A tyrosine on one of the target's helices sits at this binding site, among alanines and leucines. The target is a glycosyl transferase family 3 N-terminal domain-containing protein from candidate division NC10, possibly just one domain of it. The binder is an antibody Fv. All structures and outcomes here are computed, not measured.

Target: MEENGIVELTRDEIVEMIERGAKHRLNMSARQLVEAYRSGRLENPGAVADLLAFASLLLESDPLFVPA

Starting binder: VH: QVQLQQSGPELVKPGASVKISCKASGYTITSYILSWVKQRPGEGPEWIGRIHPKYGLKSSTGKFKDKATLTADKSSNTAYIHLSSLTSEDSAVYFCARLDSNLSFDYWGQGTTLTVSS VL: DIQMTQSPASLSASVGEAVTITCRLSENTNGFVAWYQQKQGKSPQLLVYRASDLEEGVPSRFSGSGSGTQFSLKINSLQPEDFGTYYCQHWSLFSITFGGGTKLEIK

Predicted complex (target, then binder):
């Protein structure tokens, strides 16, 4: 797109990218990944550092970060 | 060899705006999240915010939300920070830094000194 | 926000000595803690990532350790080039914070 030569992603697209990566690598949902990260229960957080980086770009108030 | 080359020092008056550039070489800027960091003399670094140049996604701390605007231009392989409504509190060295796959900053620009002088 | 308390703020030591610098976090960061060396007038340089992994090219006399809320950088057998300022840093989803620094000087 014309704004900075950068293609914008929606919140849902970001979550879908996280969801697919977490499912493929860890058999987790995006929510399960975030929960495991925040509780300190990820054994190898380096293996999903890219997914955590994507999550870090969402609003802190995003439903992904709020308990169901 | 990866390098982040920043624009030169800036001397500006209060109330003005400034745009600092960070040109990457040795890699494609769209491949990594890039952060900006402020450091006053004698103080530790302070994180301003981040941008993912491929997707245009950015976030910053509340302190810098209205002060700093992060942009990137993939055609020139360059990221930018725009600082507005400058005061003496904004005088510092500003660094760009690349976030690696270990969530650490493996490469840093050389820094850009900003002096806001009345 | 996660707070980092780095200690000591300054440290004098002789070449050949060993030193330890610590950082304490206000909460667990899942181990995404890094250590940087900064020479006066220069940008920081990465030494240790993920609390204990040594960056390529960094001498083995540097080591990082810790988990939970307390992390340390140890430098064994100090060399002349090791004097400068050291910073810890954490990464979390919504917070990237640096310690206040430790200035390491020649005794």
């Amino acid at each position: 797109m014309e704004e900075n030569g950068i293609v914008e992603l929606t919140r849902d697209e970001i979550v879908e990218m996280i969801e697919r990566g977490a499912k493929h690598r860890l058999n987790m949902s995006a929510r399960q990944l975030v929960e495991a990260y925040r509780s300190g229960r990820l054994e190898n957080p380096g293996a999903v550092a890219d997914l955590l980086a994507f999550a870090s770009l969402l609003l802190e108030s995003d439903p992904l970060f709020v308990p169901a | 060899q990866v390098q982040l080359q920043q624009s030169g020092p800036e001397l500006v008056k209060p109330g003005a705006s400034v745009k600092i550039s960070c040109k990457a070489s040795g890699y494609t800027i769209t491949s990594y999240i890039l952060s900006w960091v402020k450091q006053r003399p004698g103080e530790g670094p302070e994180w301003i915010g981040r941008i993912h140049p491929k997707y245009g996604l950015k976030s910053s701390t509340g302190k810098f939300k209205d002060k700093a605007t992060l942009t990137a231009d993939k055609s020139s392989n360059t990221a930018y920070i725009h600082l507005s409504s400058l005061t003496s509190e904004d005088s510092a060295v500003y660094f760009c830094a690349r976030l690696d796959s270990n969530l650490s900053f493996d490469y840093w620009g050389q820094g850009t000194t900003l002096t806001v002088s009345s | 926000d996660i707070q980092m308390t780095q200690s000591p703020a300054s440290l004098s030591a002789s070449v050949g000595e060993a030193v330890t610098i610590t950082c304490r976090l206000s909460e667990n960061t899942n181990g995404f803690v890094a250590w940087y060396q900064q020479k006066q007038g220069k940008s920081p340089q990465l030494l240790v990532y993920r609390a204990s992994d040594l960056e390529e090219g960094v001498p083995s006399r540097f080591s990082g350790s810790g988990s939970g809320t307390q992390f340390s950088l140890k430098i064994n057998s100090l060399q002349p080039e090791d004097f400068g300022t050291y910073y810890c840093q954490h990464w979390s989803l919504f917070s990237i914070t640096f310690g206040g620094g430790t200035k390491l000087e020649i005794k």

Numbering is sequential along each chain. Binder residues are marked VH or VL, and unmarked residues are the target's. Each step is compared with the parent sequence, the best design so far, and its changes are dropped unless stated otherwise.

## Step 1: VH I33L, VL T29Y

VH Ile33 in CDR-H1 touches Ala53, while VL Thr29 in CDR-L1 has no steady partner. With both changes, should we expect improvement?

Prediction: No, expect a decline. The leucine keeps Ala53, the tyrosine finds no partner, and VL Leu93 loses Ala55. Neither change can be singled out.

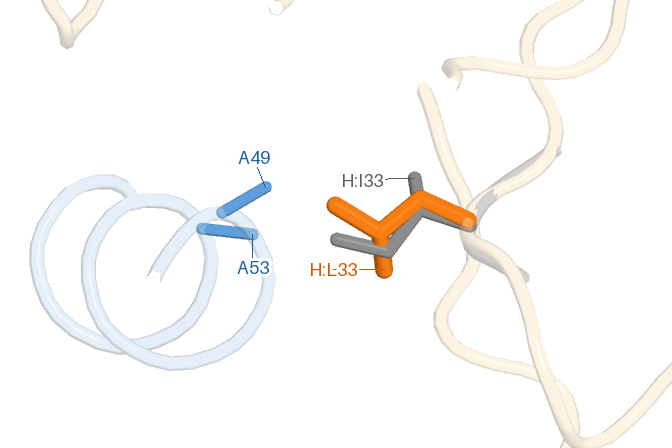
VH I33L near Ala49 and Ala53, with the old binder overlaid on the new pose (old side chain gray, new orange, target blue). These views use one predicted model apiece and draw its polar contacts as dashes; the text counts only contacts that most of the models share.

## Step 2: VL S92G

VL Ser92 in CDR-L3 grazes Tyr37. Would glycine loosen the modelled grip?

Prediction: No, it should tighten, and the change is kept. Glycine also just brushes Tyr37, while VL Arg50 gains Gly46. A more flexible loop may settle better.

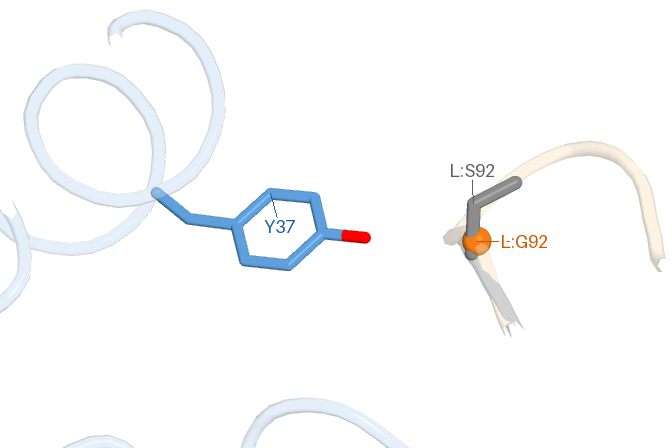
VL S92G beside Tyr37.

## Step 3: VH Y55D, VL F32Y

VH Tyr55 in CDR-H2 covers Val7, Leu9 and Phe54. VL Phe32 in CDR-L1 meets Tyr37, Pro45, Ala49 and Leu52. Do these changes improve predicted affinity?

Prediction: No, it drops sharply. The pose shifts, the aspartate loses steady contact, and the new tyrosine keeps only Tyr37 and Pro45. Both changes bring polar groups to greasy surfaces, a likely cost.

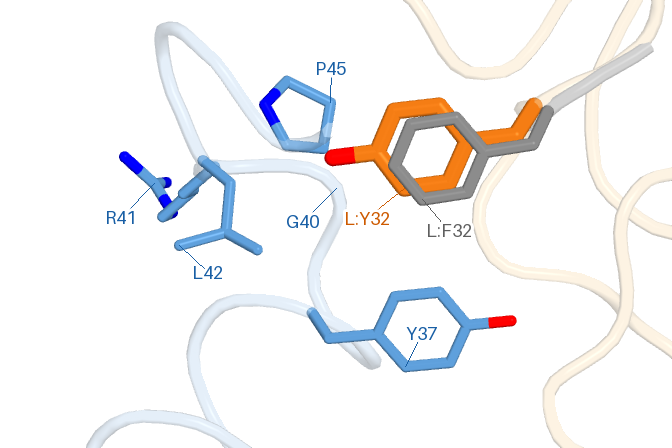
VL F32Y near Tyr37, Leu42 and Pro45, with the old binder overlaid on the new pose.

## Step 4: VL F32W

VL Phe32 lies between Tyr37, Pro45, Ala49 and Leu52. How does computed binding shift, if at all, with tryptophan?

Prediction: It shifts downward. The larger ring loses Ala49, and VL Asn30 loses its hydrogen bond to the Tyr37 backbone. The space seems to fit phenylalanine better.

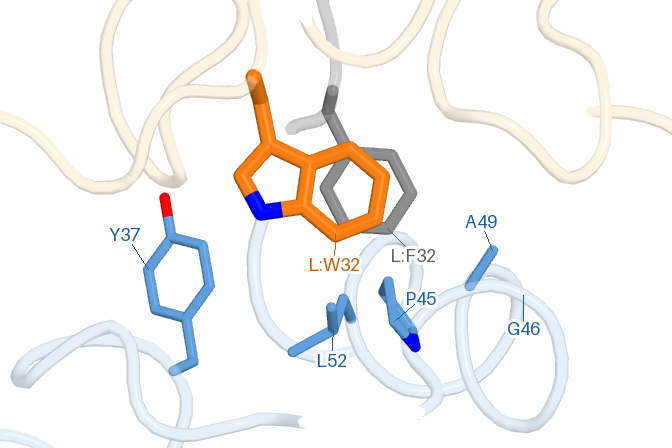
VL F32W among Tyr37, Pro45, Ala49 and Leu52.

## Step 5: VH Y55R, VL F32L

These rings cover the Leu9 and Pro45 patches, respectively. Should we expect arginine and leucine to do better?

Prediction: No, expect a steep decline. Arginine retains only Leu9, and leucine only Pro45. Lost aromatic surface probably matters, though each change's share is unknown.

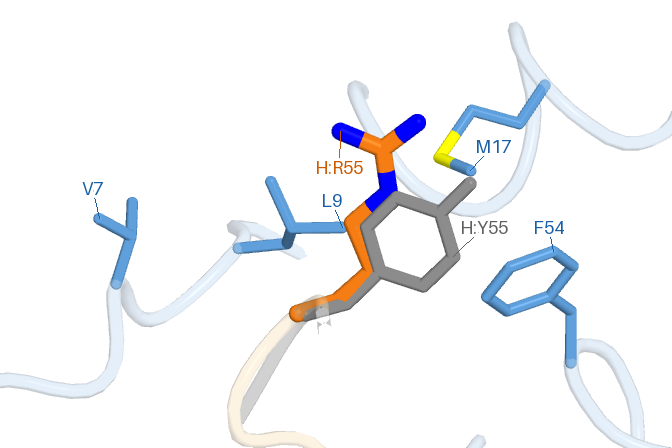
VH Y55R near Val7, Leu9 and Phe54, with the old binder overlaid on the new pose.

## Step 6: VL F94R

VL Phe94 in CDR-L3 rests against Glu60 and Phe65. Would arginine loosen the modelled grip?

Prediction: Yes, it should loosen. Arginine keeps both partners and hydrogen-bonds to the Ala55 and Leu58 backbones, but this apparently cannot replace the ring.

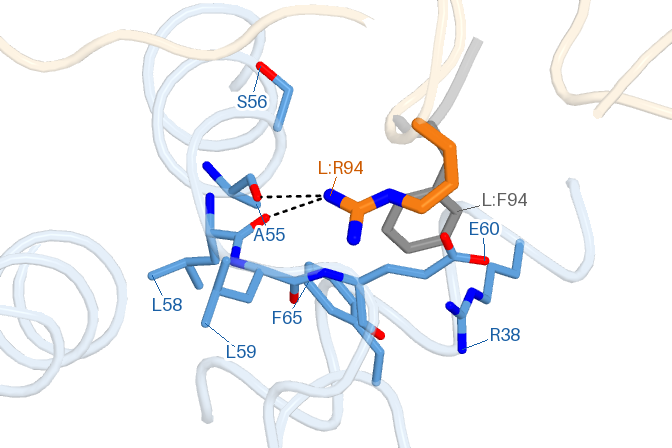
VL F94R near Ala55, Leu58, Glu60 and Phe65.

## Step 7: VH I33F

VH Ile33 touches Ala53 and Leu57 in the parent sequence. Does phenylalanine improve predicted affinity?

Prediction: No, it holds about steady. The ring meets the same residues while VH Arg50 loses Leu57, so extra bulk seems to buy nothing.

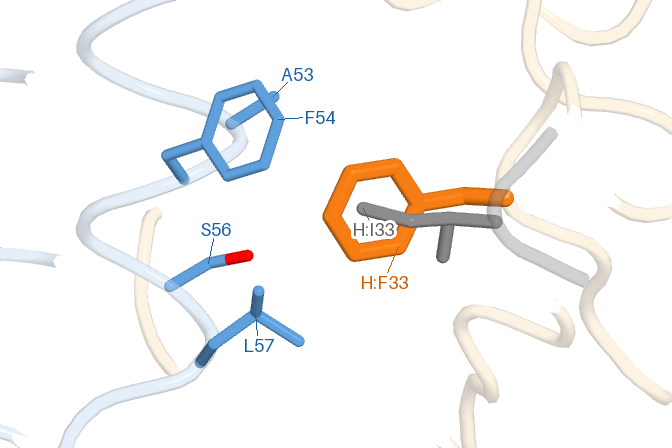
VH I33F beside Ala53 and Leu57.

## Step 8: VH R50N, VL F94D

VH Arg50 in CDR-H2 hydrogen-bonds to Ser56 and touches Leu57. VL Phe94 meets Glu60 and Phe65. How does computed binding respond to both changes?

Prediction: It falls steeply, and the binder cannot be placed reliably. Asparagine may be too short to reach Ser56, and aspartate may repel Glu60.

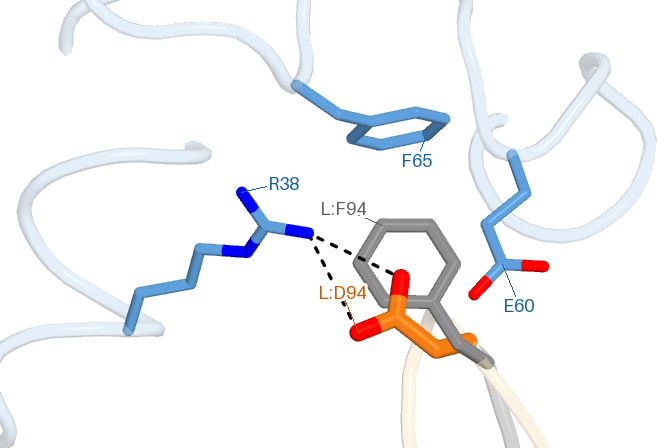
VL F94D with Arg38, Glu60 and Phe65.

## Step 9: VH L103I, VL L93Q

VH Leu103 in CDR-H3 contacts Ala49. VL Leu93 in CDR-L3 contacts Tyr37, Ala55 and Ser56. Should we expect this pair of changes to help?

Prediction: No, expect a large decline, with no dependable pose. Earlier side-chain branching near Ala49 or a polar amide near Tyr37 could be responsible.

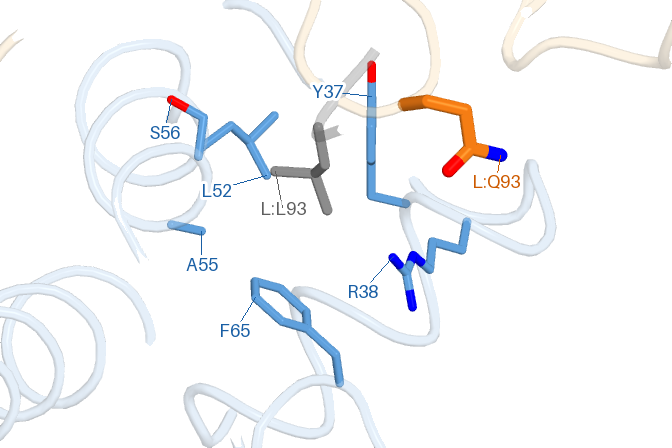
VL L93Q with Tyr37, Ala55 and Ser56.

## Step 10: VH R50K, VH L103F

VH Arg50 engages Ser56 and Leu57, and VH Leu103 meets Ala49. Would these changes loosen the modelled grip?

Prediction: Yes, greatly. Lysine bonds to the Ser56 backbone but misses Leu57. Phenylalanine adds Leu52 as VL Phe32 loses it, suggesting crowding, though either change may contribute.

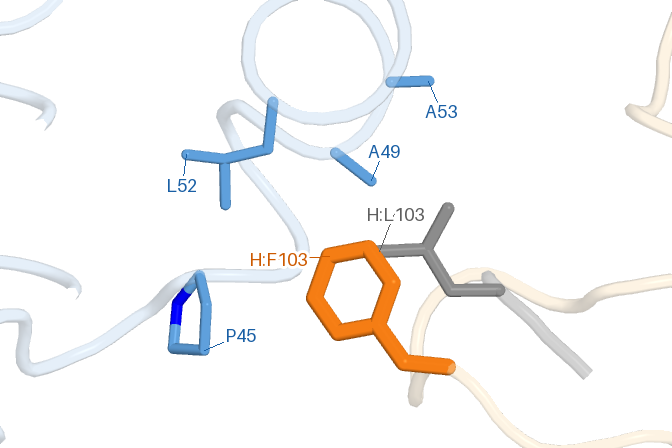
VH L103F near Ala49 and Leu52.

## Step 11: VL F94S

VL Phe94 spans Glu60 and Phe65. Does serine improve predicted affinity?

Prediction: No, it drops. Serine loses Phe65 and only skims Glu60, probably leaving hydrophobic surface uncovered.

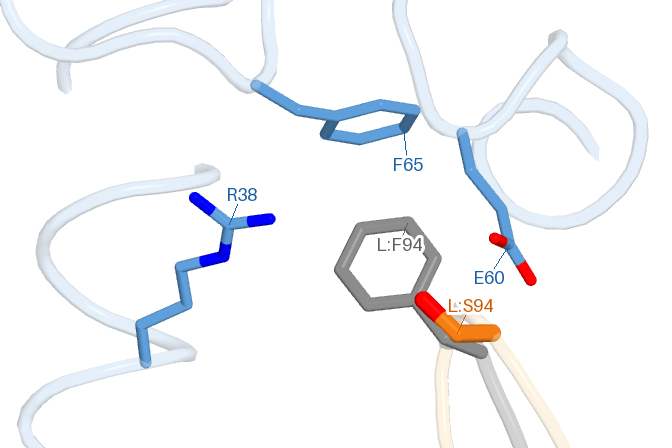
VL F94S with Arg38, Glu60 and Phe65.

## Step 12: VH L103W

VH Leu103 sits against Ala49. How does computed binding shift with tryptophan alone?

Prediction: It shifts far downward, and the pose becomes uncertain. There is probably too little room against this helix for so large a ring.

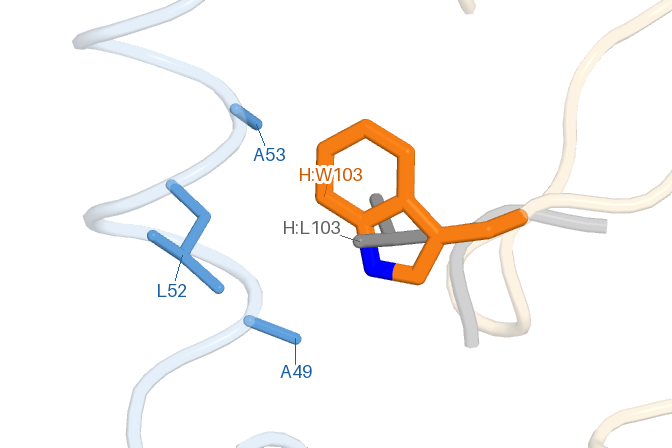
VH L103W with Ala49, Leu52 and Ala53.

## Step 13: VL L93I

VL Leu93 touches Tyr37, Ala55 and Ser56. Should we expect isoleucine to improve the binder?

Prediction: Yes, improvement is expected, and the change is kept. Isoleucine retains those partners, reaches Phe65 and makes a backbone hydrogen bond to Tyr37, while VL Phe94 gains Arg38. Its different branching may seat the loop more snugly.

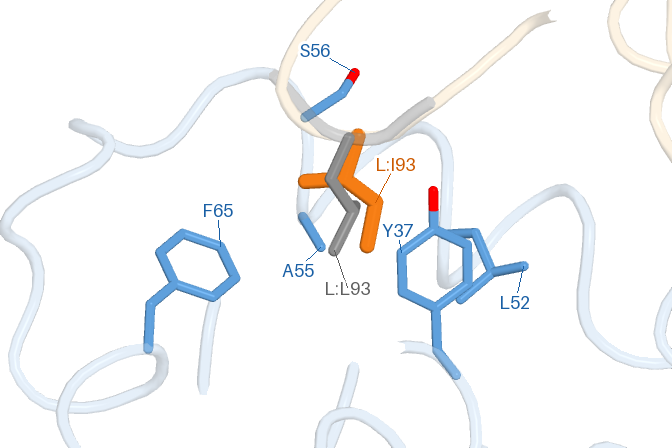
VL L93I among Tyr37, Ala55, Ser56 and Phe65.

## Step 14: VL F94H

VL Phe94 now contacts Arg38, Glu60 and Phe65. Would histidine loosen the modelled grip?

Prediction: Yes, it should loosen. Histidine gives up Arg38, and its smaller, more polar ring probably covers the patch less well.

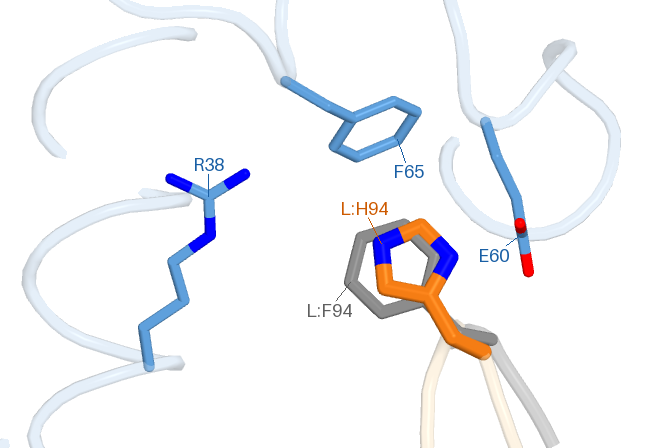
VL F94H with Arg38, Glu60 and Phe65.

## Step 15: VL T29Y

VL Thr29 now brushes Gly40. Does tyrosine on its own improve predicted affinity?

Prediction: No, it drops. The ring reaches Tyr37, so the contacts do not explain the decline.

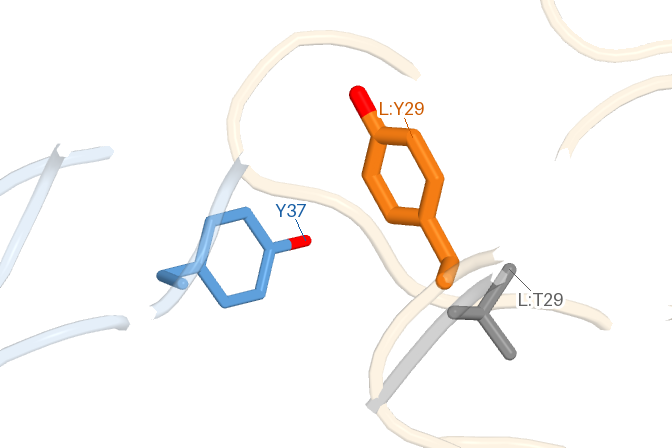
VL T29Y beside Tyr37.

## Step 16: VH L57F, VH L103P

VH Leu57 in CDR-H2 touches the target's Ile14 and Leu57, and VH Leu103 touches Ala49. How does computed binding respond to these changes?

Prediction: It falls sharply, leaving no trustworthy pose. Proline may distort CDR-H3, or phenylalanine may crowd its neighbours.

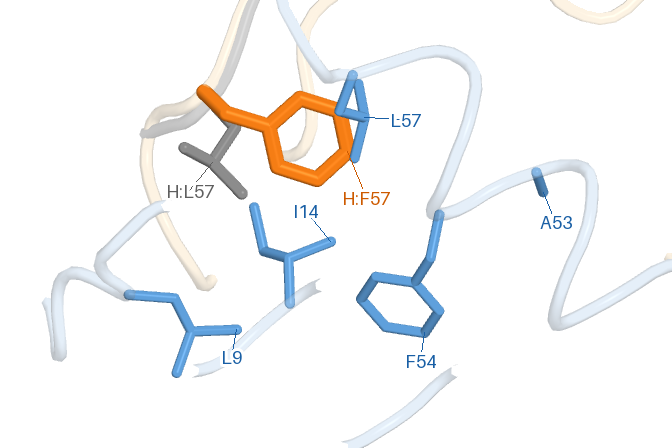
VH L57F near the target's Ile14 and Leu57, with the variant overlaid on the earlier design's pose.

## Step 17: VH S104A, VL F94W

VH Ser104 in CDR-H3 has no steady partner. VL Phe94 meets Arg38, Glu60 and Phe65. Should we expect these changes to help?

Prediction: Yes, expect improvement, and both are kept. Tryptophan adds Val34 and Tyr37 to the old partners, while alanine makes no steady contact. The broader ring is a plausible cause, but neither change is tested alone.

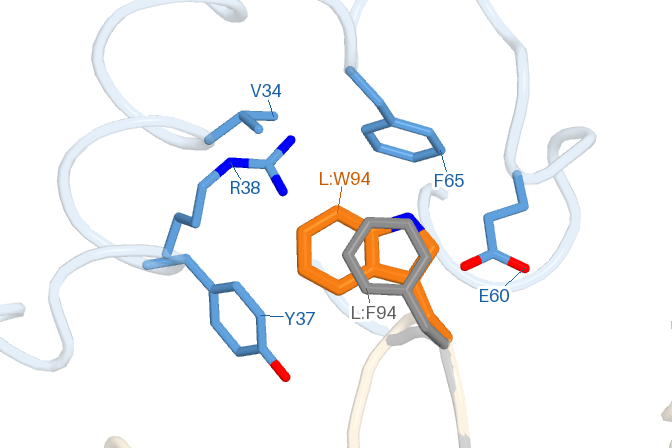
VL F94W among Val34, Tyr37, Arg38, Glu60 and Phe65.

## The resulting design

The best design carries VH S104A and VL S92G, L93I and F94W. It is predicted to bind far better than the starting binder, with a confidently modelled interface.

Final binder: VH: QVQLQQSGPELVKPGASVKISCKASGYTITSYILSWVKQRPGEGPEWIGRIHPKYGLKSSTGKFKDKATLTADKSSNTAYIHLSSLTSEDSAVYFCARLDSNLAFDYWGQGTTLTVSS VL: DIQMTQSPASLSASVGEAVTITCRLSENTNGFVAWYQQKQGKSPQLLVYRASDLEEGVPSRFSGSGSGTQFSLKINSLQPEDFGTYYCQHWGIWSITFGGGTKLEIK

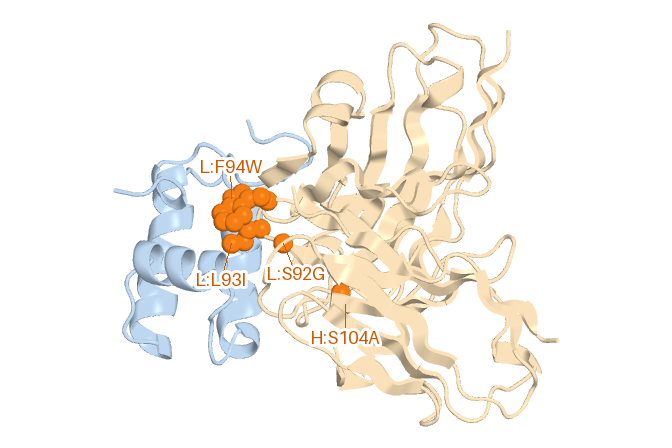
The final complex, with the target pale blue, the binder pale orange and the changed side chains as orange spheres.

## What the target wants

The predictions favor close hydrophobic cover from CDR-L3 around Tyr37 and Phe65: glycine at VL 92, isoleucine at VL 93 and a large aromatic at VL 94, where tryptophan does best alongside VH Ala104. VL Trp91 and VL Asn30, both untested, add packing against Leu52 and backbone hydrogen bonds near Tyr37, respectively.

They also favor keeping VL Phe32 against Pro45 and Leu52, and VH Leu103 against Ala49. VH Arg50 at Ser56, VH Tyr55 over Leu9 and Phe54, and VH Leu57 against Ile14 look worth keeping, though these are only ever changed together with another residue. VH 33 accepts isoleucine or phenylalanine.

The predictions disfavor small, polar or charged side chains at VL 94, tryptophan at VL 32 or VH 103, and tyrosine at VL 29. A new contact or hydrogen bond does not by itself mean better predicted binding.